The target is menaquinone-dependent protoporphyrinogen oxidase from Geodermatophilaceae (the sequence may be one domain of it).

Target sequence: MSGQRVLVAVASRHGGTAGVAGSVADGLREGLGSGAVVEVRPVTEVDDVTGYDAVVVGSAVYHGHWLEAARDMVLRCAIDLWDRPVWIFSSGPVGARGRPPQELLEADEVLVQTRAREHRVFAGRLDRAGLGAAERAVAGLLFLPEGDRRDPADARAWGRAIAASLTAGQPGR

Starting binder, the first baseline: MKSEEEEALERAKKGAKFYKKEYEKYKKKGNERKVKRVIEQAEAMLGVSFPTILELAEKLAKQ

In silico complex, binder last:
Amino acid sequence: MSGQRVLVAVASRHGGTAGVAGSVADGLREGLGSGAVVEVRPVTEVDDVTGYDAVVVGSAVYHGHWLEAARDMVLRCAIDLWDRPVWIFSSGPVGARGRPPQELLEADEVLVQTRAREHRVFAGRLDRAGLGAAERAVAGLLFLPEGDRRDPADARAWGRAIAASLTAGQPGR
Amino acid sequence: MKSEEEEALERAKKGAKFYKKEYEKYKKKGNERKVKRVIEQAEAMLGVSFPTILELAEKLAKQ
């Protein structure tokens, strides 16, 4: 094997989180170099992670929850995820306080289940037409702007940081 | 209409069934390292002893 093999598994409802996953993968490729293989796959296509040296799992967050498909993949692969480095990310609009990991209601469960080294939150799209009435009222009171707040450079930089962590921790590389 | 408690309960039920299945799989294979890993993760996830987790999973199988 000439290089590391990394999975970026993503659950996305409307494509926004898939775009974040692509940016993370780009950063990983930059940091790991041409000998590495970085695969971006929907979580629904992942039944086995034992072929990967590291795993990144990301999901959109709606009403404080990861998509069911992401939680299902994490459970399905749970035993093998503990055998390799894992990072997790969430994507979605966040409150004015900027504390998304505390707003993912199951964050502690996911962190225990994956033993993830870090949970990172990326800005997502805010589309007020897709929000319920209570959510629209809160967004309005907090003056949250409608629109696409994703920052591909932020996700890409995180991918490079993951790559740096992987190369620094690899004995006898 | 589902409360956070109802969703957490459903995840716990899924977890108990999953860990019992994995335990039996690795026991049958004689893979003691994986058996230990299953027990450790199950207890971390569900917050109770593994014998209790197995009891829950057995009760769920009878429904």

Everything said here about binding comes from computed structure predictions, not from measurements.

### E4D/Y19I

E4D/Y19I is likely, relative to the baseline, to be strongly detrimental to binding the target, going by the prediction. Both positions are on the binder's first helix. In the baseline, E4 packs against the target's L105 and Y19 against its I79. With D4 and I19 the model no longer settles on a trustworthy pose, so there are no new contacts to read. One possible reason is that isoleucine lacks tyrosine's aromatic ring and covers less of I79, but the pair can't be separated. The baseline stays.

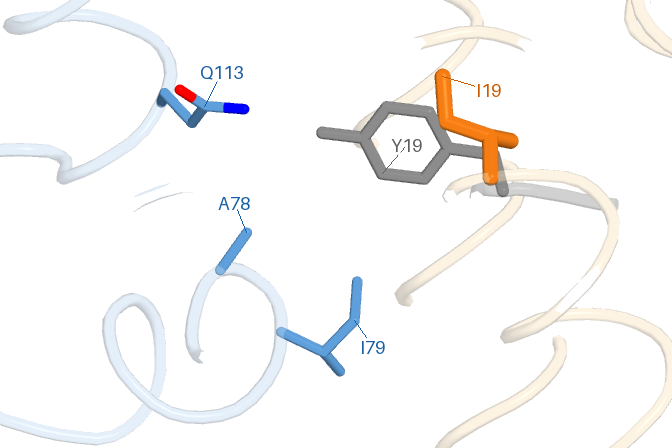
Close-up of Y19I laid onto the earlier design's pose, with the old side chain gray, the new one orange and the target's A78, I79 and Q113 blue. The close-ups each come from a single predicted structure, whose polar contacts are dashed; only those that persist from model to model count as bonds in the text.

### G15N/E55K

Curator note: with G15N/E55K in place, the binder is predicted to bind the target better, by a clear margin. Binder residue 15, on helix 1, goes from a glycine with no steady contact to an asparagine that hydrogen-bonds to the target's Q113. Binder Y19 also gains a hydrogen bond to Q113, and Q41 now packs there. Residue 55, on helix 3, has no steady target contact before or after. The likely reason is that asparagine brings a polar side chain where glycine has none, though E55K isn't tested separately. This design becomes the baseline.

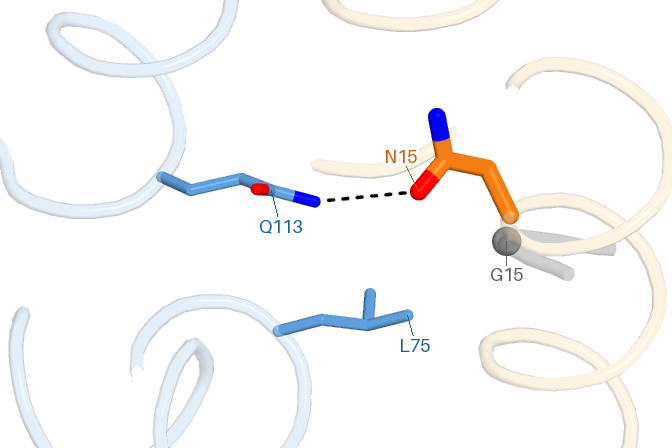
Close-up of G15N with the target's L75 and Q113.

### R33W

R33W appears to impair binding to the target in the prediction, a plain loss rather than a collapse. On the binder's second helix, R33 forms a salt bridge with the target's D83. W33 only grazes that aspartate. Tryptophan is large but uncharged, so it probably can't replace what a positive charge offers an acidic residue. The baseline is unchanged.

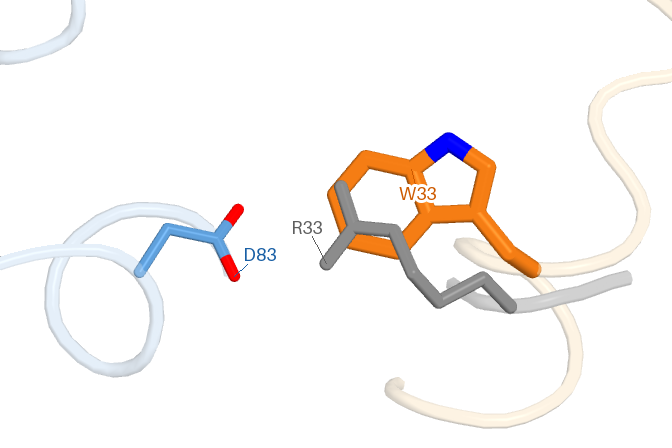
Close-up of R33W with the target's D83.

### E22D/R33S

In the E22D/R33S variant, the interaction with the target is predicted to be greatly weakened. E22, on helix 1, makes only slight contact with the target's I79 in the baseline, while R33 has its salt bridge to D83. After the double replacement no dependable pose remains. Serine has no charge to pair with D83, which may be part of the cause, but the share belonging to E22D is unknown. The baseline stays put.

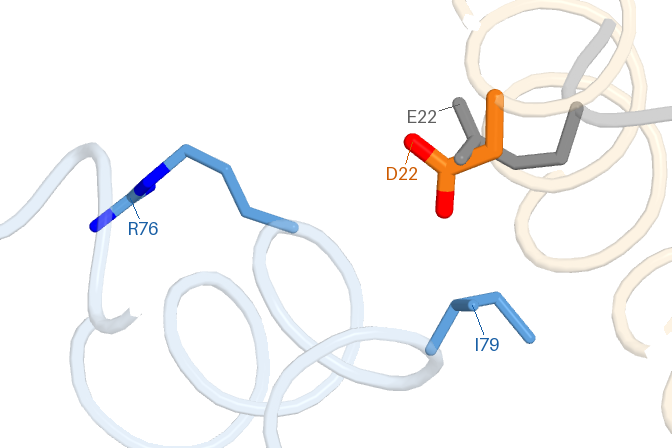
Close-up of E22D with the target's R76 and I79.

### R11E

In terms of binding the target, R11E presumably makes the binder far inferior to the baseline, as modelled. R11 is on helix 1, where it packs on the target's E109 and forms a salt bridge with it, despite also sitting close to the like-charged R71. With E11, the predicted pose is lost. The likeliest reading is charge: glutamate would put a negative side chain beside an acidic one. The possible attraction to R71 evidently doesn't rescue the prediction. The baseline is kept.

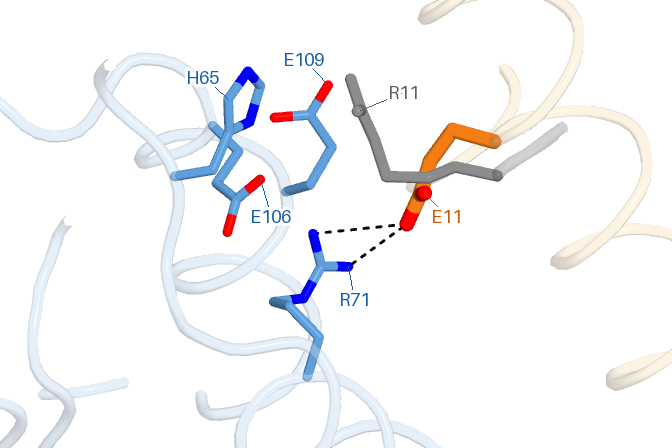
Close-up of R11E with the target's H65, R71, E106 and E109.

### E4P/E7A/M45P

Applied to the baseline, E4P/E7A/M45P strongly disfavors binding in the prediction. E4 barely meets the target's L105 beforehand, but E7 hydrogen-bonds to H65, and M45, on helix 2, packs on E109, V112 and Q113. Afterwards P4 and A7 have no steady contact, and P45 keeps only E109. Elsewhere, binder R11 loses its salt bridge to E109 and N15 its hydrogen bond to Q113, while K14 gains a salt bridge with E68. Alanine has no polar side-chain group to replace E7's bond, a plausible contribution, but the three replacements can't be ranked. The baseline remains.

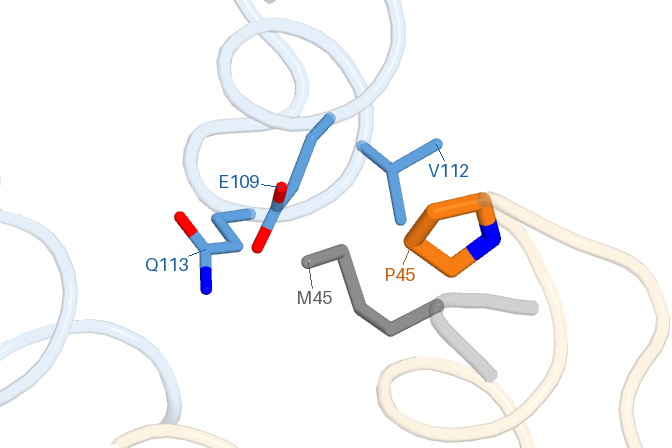
Close-up of M45P with the target's E109, V112 and Q113.

### R37L

R37L is likely, relative to the baseline, to be detrimental to binding the target, a plain predicted loss. R37 is on helix 2, packing on the target's W82 and forming a salt bridge with D83. L37 makes only faint contact with I79, W82 and D83. Binder N15 picks up a hydrogen bond to E109, which doesn't make up the difference. Leucine is greasy enough for W82 but has no charge for D83, and that is probably what costs it. No change to the baseline.

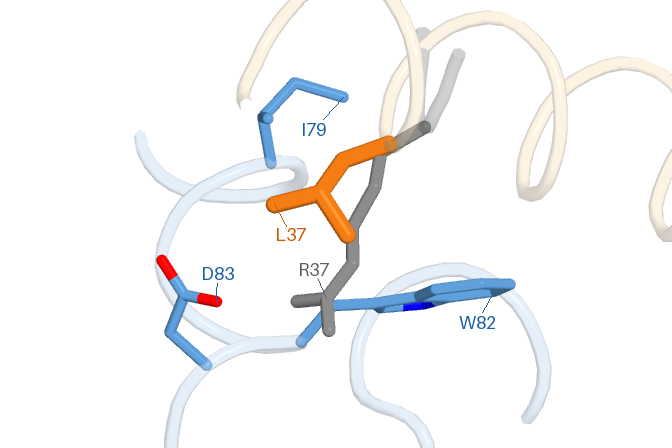
Close-up of R37L with the target's I79, W82 and D83.

### R11M/M45F

Curator note: with R11M/M45F in place, the binder is predicted to bind the target much worse. In the baseline, R11 provides the salt bridge to the target's E109, and M45 packs on E109, V112 and Q113. The model finds no convincing pose for the variant. Methionine can't supply R11's positive charge, which may explain some of the drop. Whether the bulkier phenylalanine at 45 also hurts can't be told from this pair. The baseline carries on.

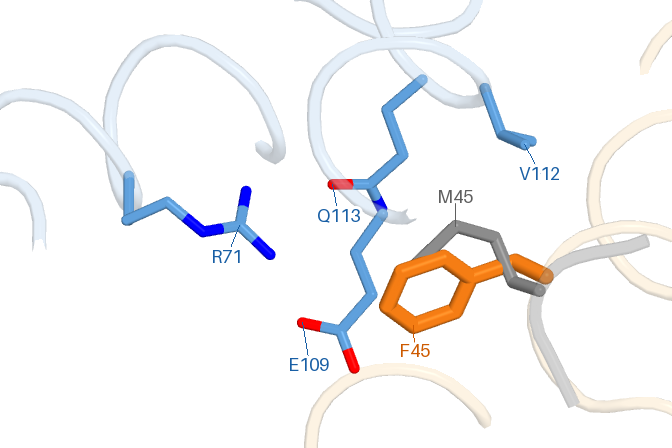
Close-up of M45F with the target's R71, E109, V112 and Q113.

### R11Y

R11Y appears to impair binding to the target severely, according to the prediction. This is a single replacement at the helix 1 position that pairs with the target's E109. Y11 leaves the model without a reliable pose. Tyrosine is sizeable and has a polar hydroxyl, but it isn't positively charged, so the missing charge is again the simplest inference. The baseline holds.

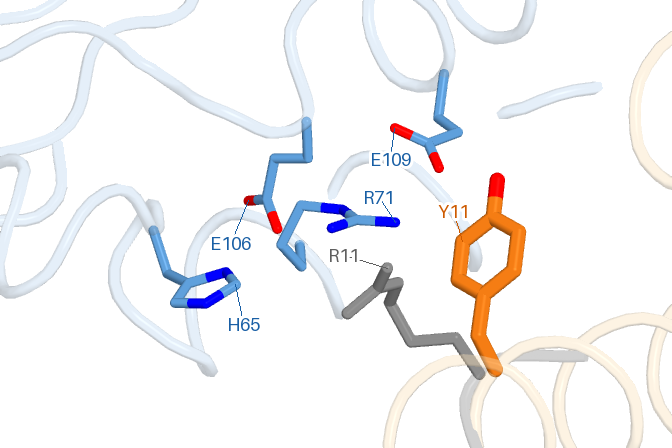
Close-up of R11Y with the target's H65, R71, E106 and E109.

### K34P

In the K34P variant, the interaction with the target is predicted to be greatly weakened. K34, on helix 2, forms salt bridges with two target aspartates, D80 and D83. Once it is proline, no pose can be trusted. Proline has no charge to offer either aspartate, which probably accounts for at least part of the loss. The baseline doesn't move.

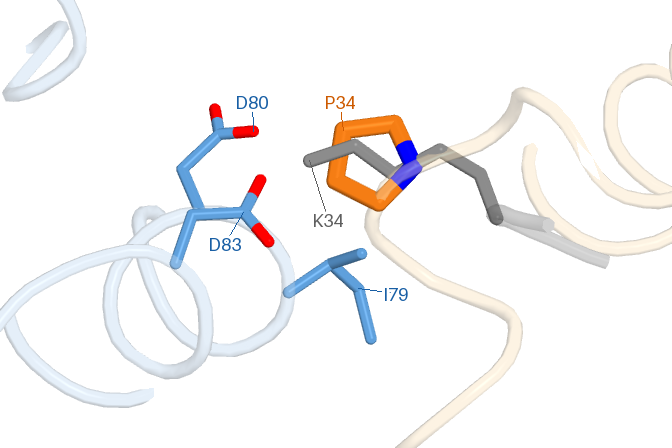
Close-up of K34P laid onto the earlier design's pose, with the target's I79, D80 and D83.

### Q41L

In terms of binding the target, Q41L presumably makes the binder far inferior to the baseline, as computed. On helix 2, the side chain of Q41 hydrogen-bonds to the backbone of the target's A78 and packs on A78, W82 and Q113. With L41 the confident pose disappears. Leucine is similar in size but can't hydrogen-bond through its side chain, so lost polarity is the likely culprit. The baseline stays as it was.

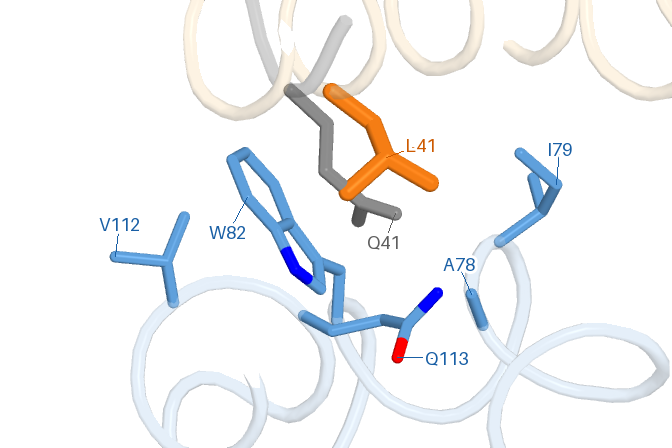
Close-up of Q41L with the target's A78, I79, W82, V112 and Q113.

### A44L

Applied to the baseline, A44L favors binding by a large margin in the prediction. A44, on helix 2, only brushes the target's V112, whereas L44 packs on it properly. Other binder residues shift too: E4 gains a hydrogen bond to H65, K14 a salt bridge with E68, and K34 packing on I79, while F18 loses A78 and Q41 loses Q113. The natural inference is that a larger greasy side chain fills space beside the greasy valine. This single replacement is carried forward as the new baseline.

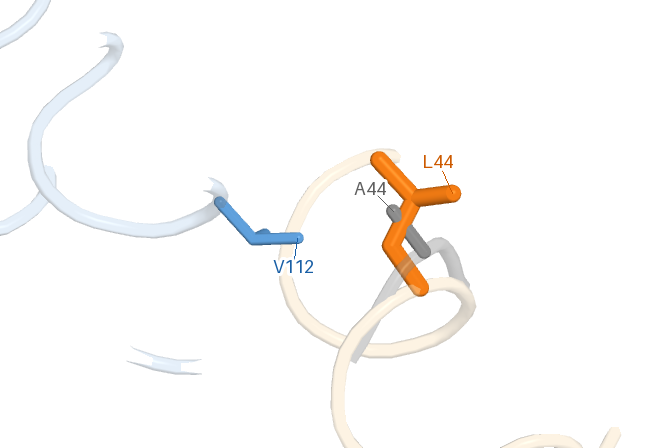
Close-up of A44L with the target's V112.

### E4I/R11V

E4I/R11V is likely, relative to the baseline, to be detrimental to binding the target, a plain predicted loss. In the new baseline, E4 hydrogen-bonds to the target's H65, while R11 packs on R71 and forms a salt bridge with D72. I4 and V11 have no steady contact at all. Binder Q41 regains packing on Q113, but K34 loses I79. Neither replacement has a polar or charged side chain, which fits the lost contacts without saying which matters more. The baseline is retained.

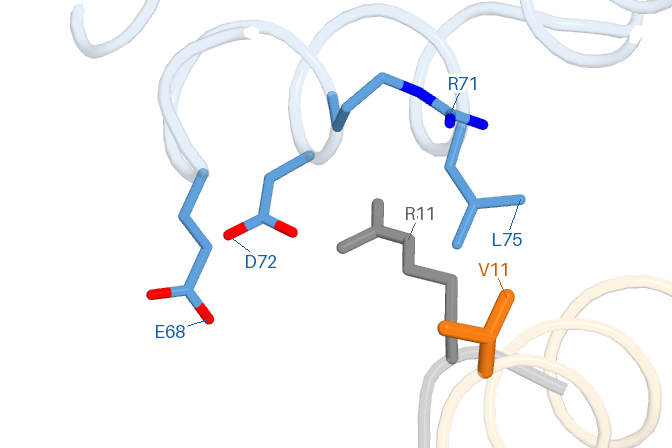
Close-up of R11V with the target's E68, R71, D72 and L75.

### K14F/K34R/R37Y

Curator note: with K14F/K34R/R37Y in place, the binder is predicted to bind the target much worse. In the baseline, K14 forms salt bridges with the target's E68 and D72, K34 with D80 and D83, and R37 with D83, while R37 also hydrogen-bonds to the backbone of I79. None of this can be followed in the variant, which has no confident pose. K34R keeps its charge, so the two positive charges lost at 14 and 37 look like the better suspects. The baseline remains in place.

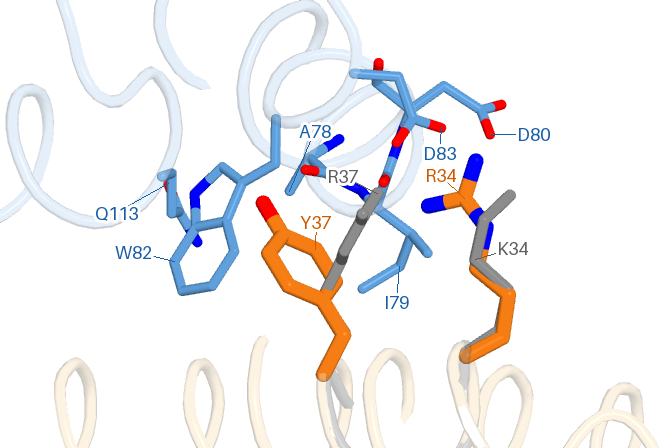
Close-up of R37Y and K34R laid onto the earlier design's pose, with the target's A78, I79, D80, W82, D83 and Q113.

### E22S/V38A/M45V

E22S/V38A/M45V appears to improve binding to the target, a clear predicted gain. S22 still packs on the target's I79, and V45 still packs on E109, V112 and Q113, but A38 touches I79 less than V38 did. Binder N15 gains packing on L75 and a hydrogen bond to E109, and Y19 also packs on L75. K34 gives up its salt bridge with D83. All three new side chains are smaller, which may let neighbors settle closer, but the contacts don't show which one helps. The trio becomes the baseline.

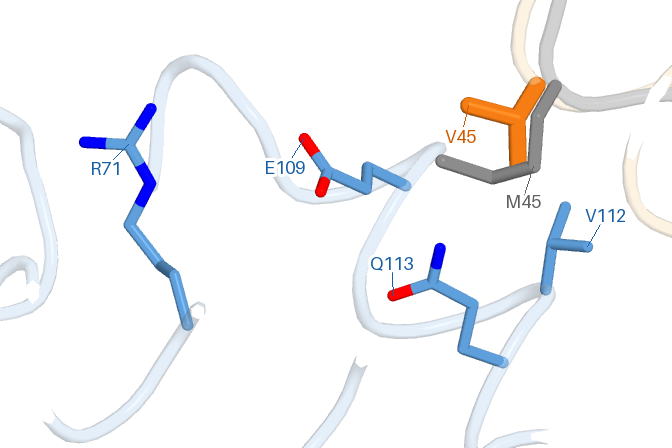
Close-up of M45V with the target's R71, E109, V112 and Q113.

### E7K/K29Q

In the E7K/K29Q variant, the interaction with the target is predicted to be preserved, about level with the baseline. Both positions are on helix 1. Residue 7 barely reaches the target's H65 as glutamate or as lysine, and residue 29 has no steady contact either way. Binder S22 loses its packing on I79, with little apparent effect. Changing charge where there is hardly any contact would be expected to matter little. With no gain, the baseline is kept.

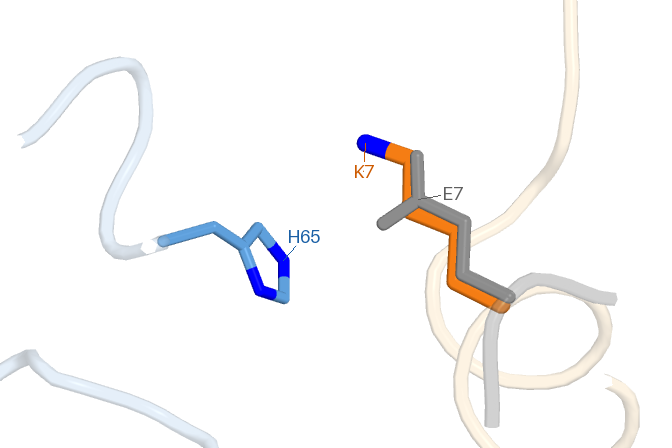
Close-up of E7K with the target's H65.

### E4M/R11K/R37F

In terms of binding the target, E4M/R11K/R37F presumably makes the binder far inferior to the baseline, as modelled. E4 barely touches the target's H65 here, but R11 forms salt bridges with D72 and E109, and R37 pairs with D83 and packs on I79 and W82. The variant has no dependable pose. R11K keeps the positive charge while R37F removes one, so the loss at 37 is a reasonable suspect, though not an isolated one. The baseline stands.

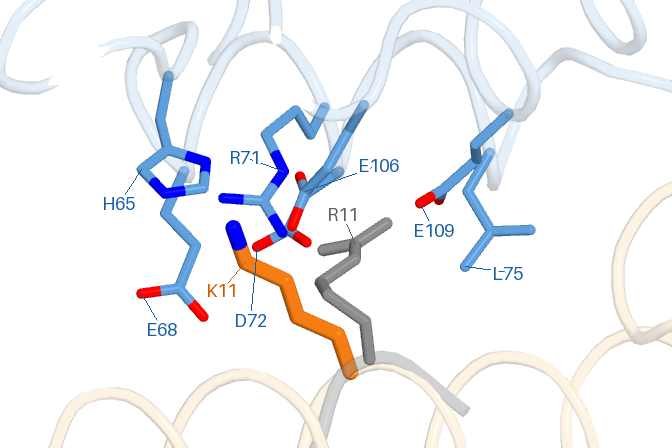
Close-up of R11K laid onto the earlier design's pose, with the target's H65, E68, R71, D72, L75, E106 and E109.

### The final design

The overall best is the starting binder with G15N, E22S, V38A, A44L, M45V and E55K, predicted to bind far better than the start.

Final binder: MKSEEEEALERAKKNAKFYKKSYEKYKKKGNERKVKRAIEQAELVLGVSFPTILKLAEKLAKQ

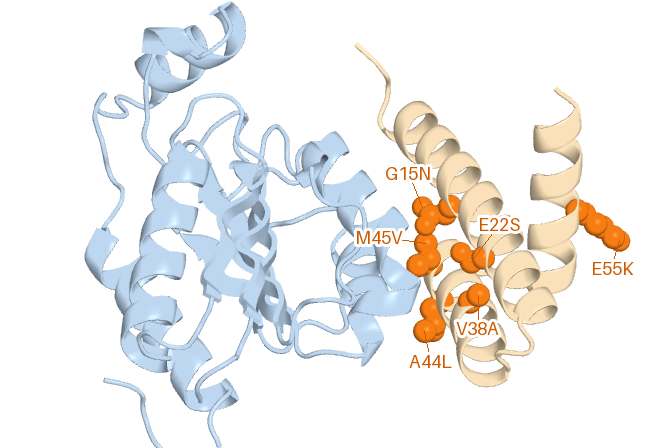
The whole final complex, with the target pale blue, the binder pale orange and the side chains that differ from the start shown as orange spheres.

### What this target wants from a binder

The predictions favor positive charge facing the target's acidic residues. Arginine at binder position 11 serves D72 and E109: glutamate and tyrosine there each fail alone, and valine, methionine and lysine fail only in combinations. Arginine at 33 and 37 serves D83, and losing either to an uncharged side chain alone is costly. Lysine at 34 pairs with D80. Proline fails there, while arginine remains untested by itself. Lysine at 14 faces E68 and D72, with only combined evidence behind it.

Position 41 favors glutamine, which can hydrogen-bond to the backbone of A78; leucine can't. Position 15 seems to favor asparagine near Q113 and E109, though it arrived together with E55K.

Next to V112, position 44 favors a bulky greasy side chain, the clearest single gain here. Position 45 accepts valine or methionine, while proline and phenylalanine appear only in losing combinations. F18 and Y19 cover L75 and I79; keeping the aromatic at 19 is sensible but not proven.

Avoid giving up charge opposite D83 or E109, and avoid swapping Q41 for a purely greasy residue. Positions 7 and 29 look more forgiving, at least for the lysine and glutamine tried together.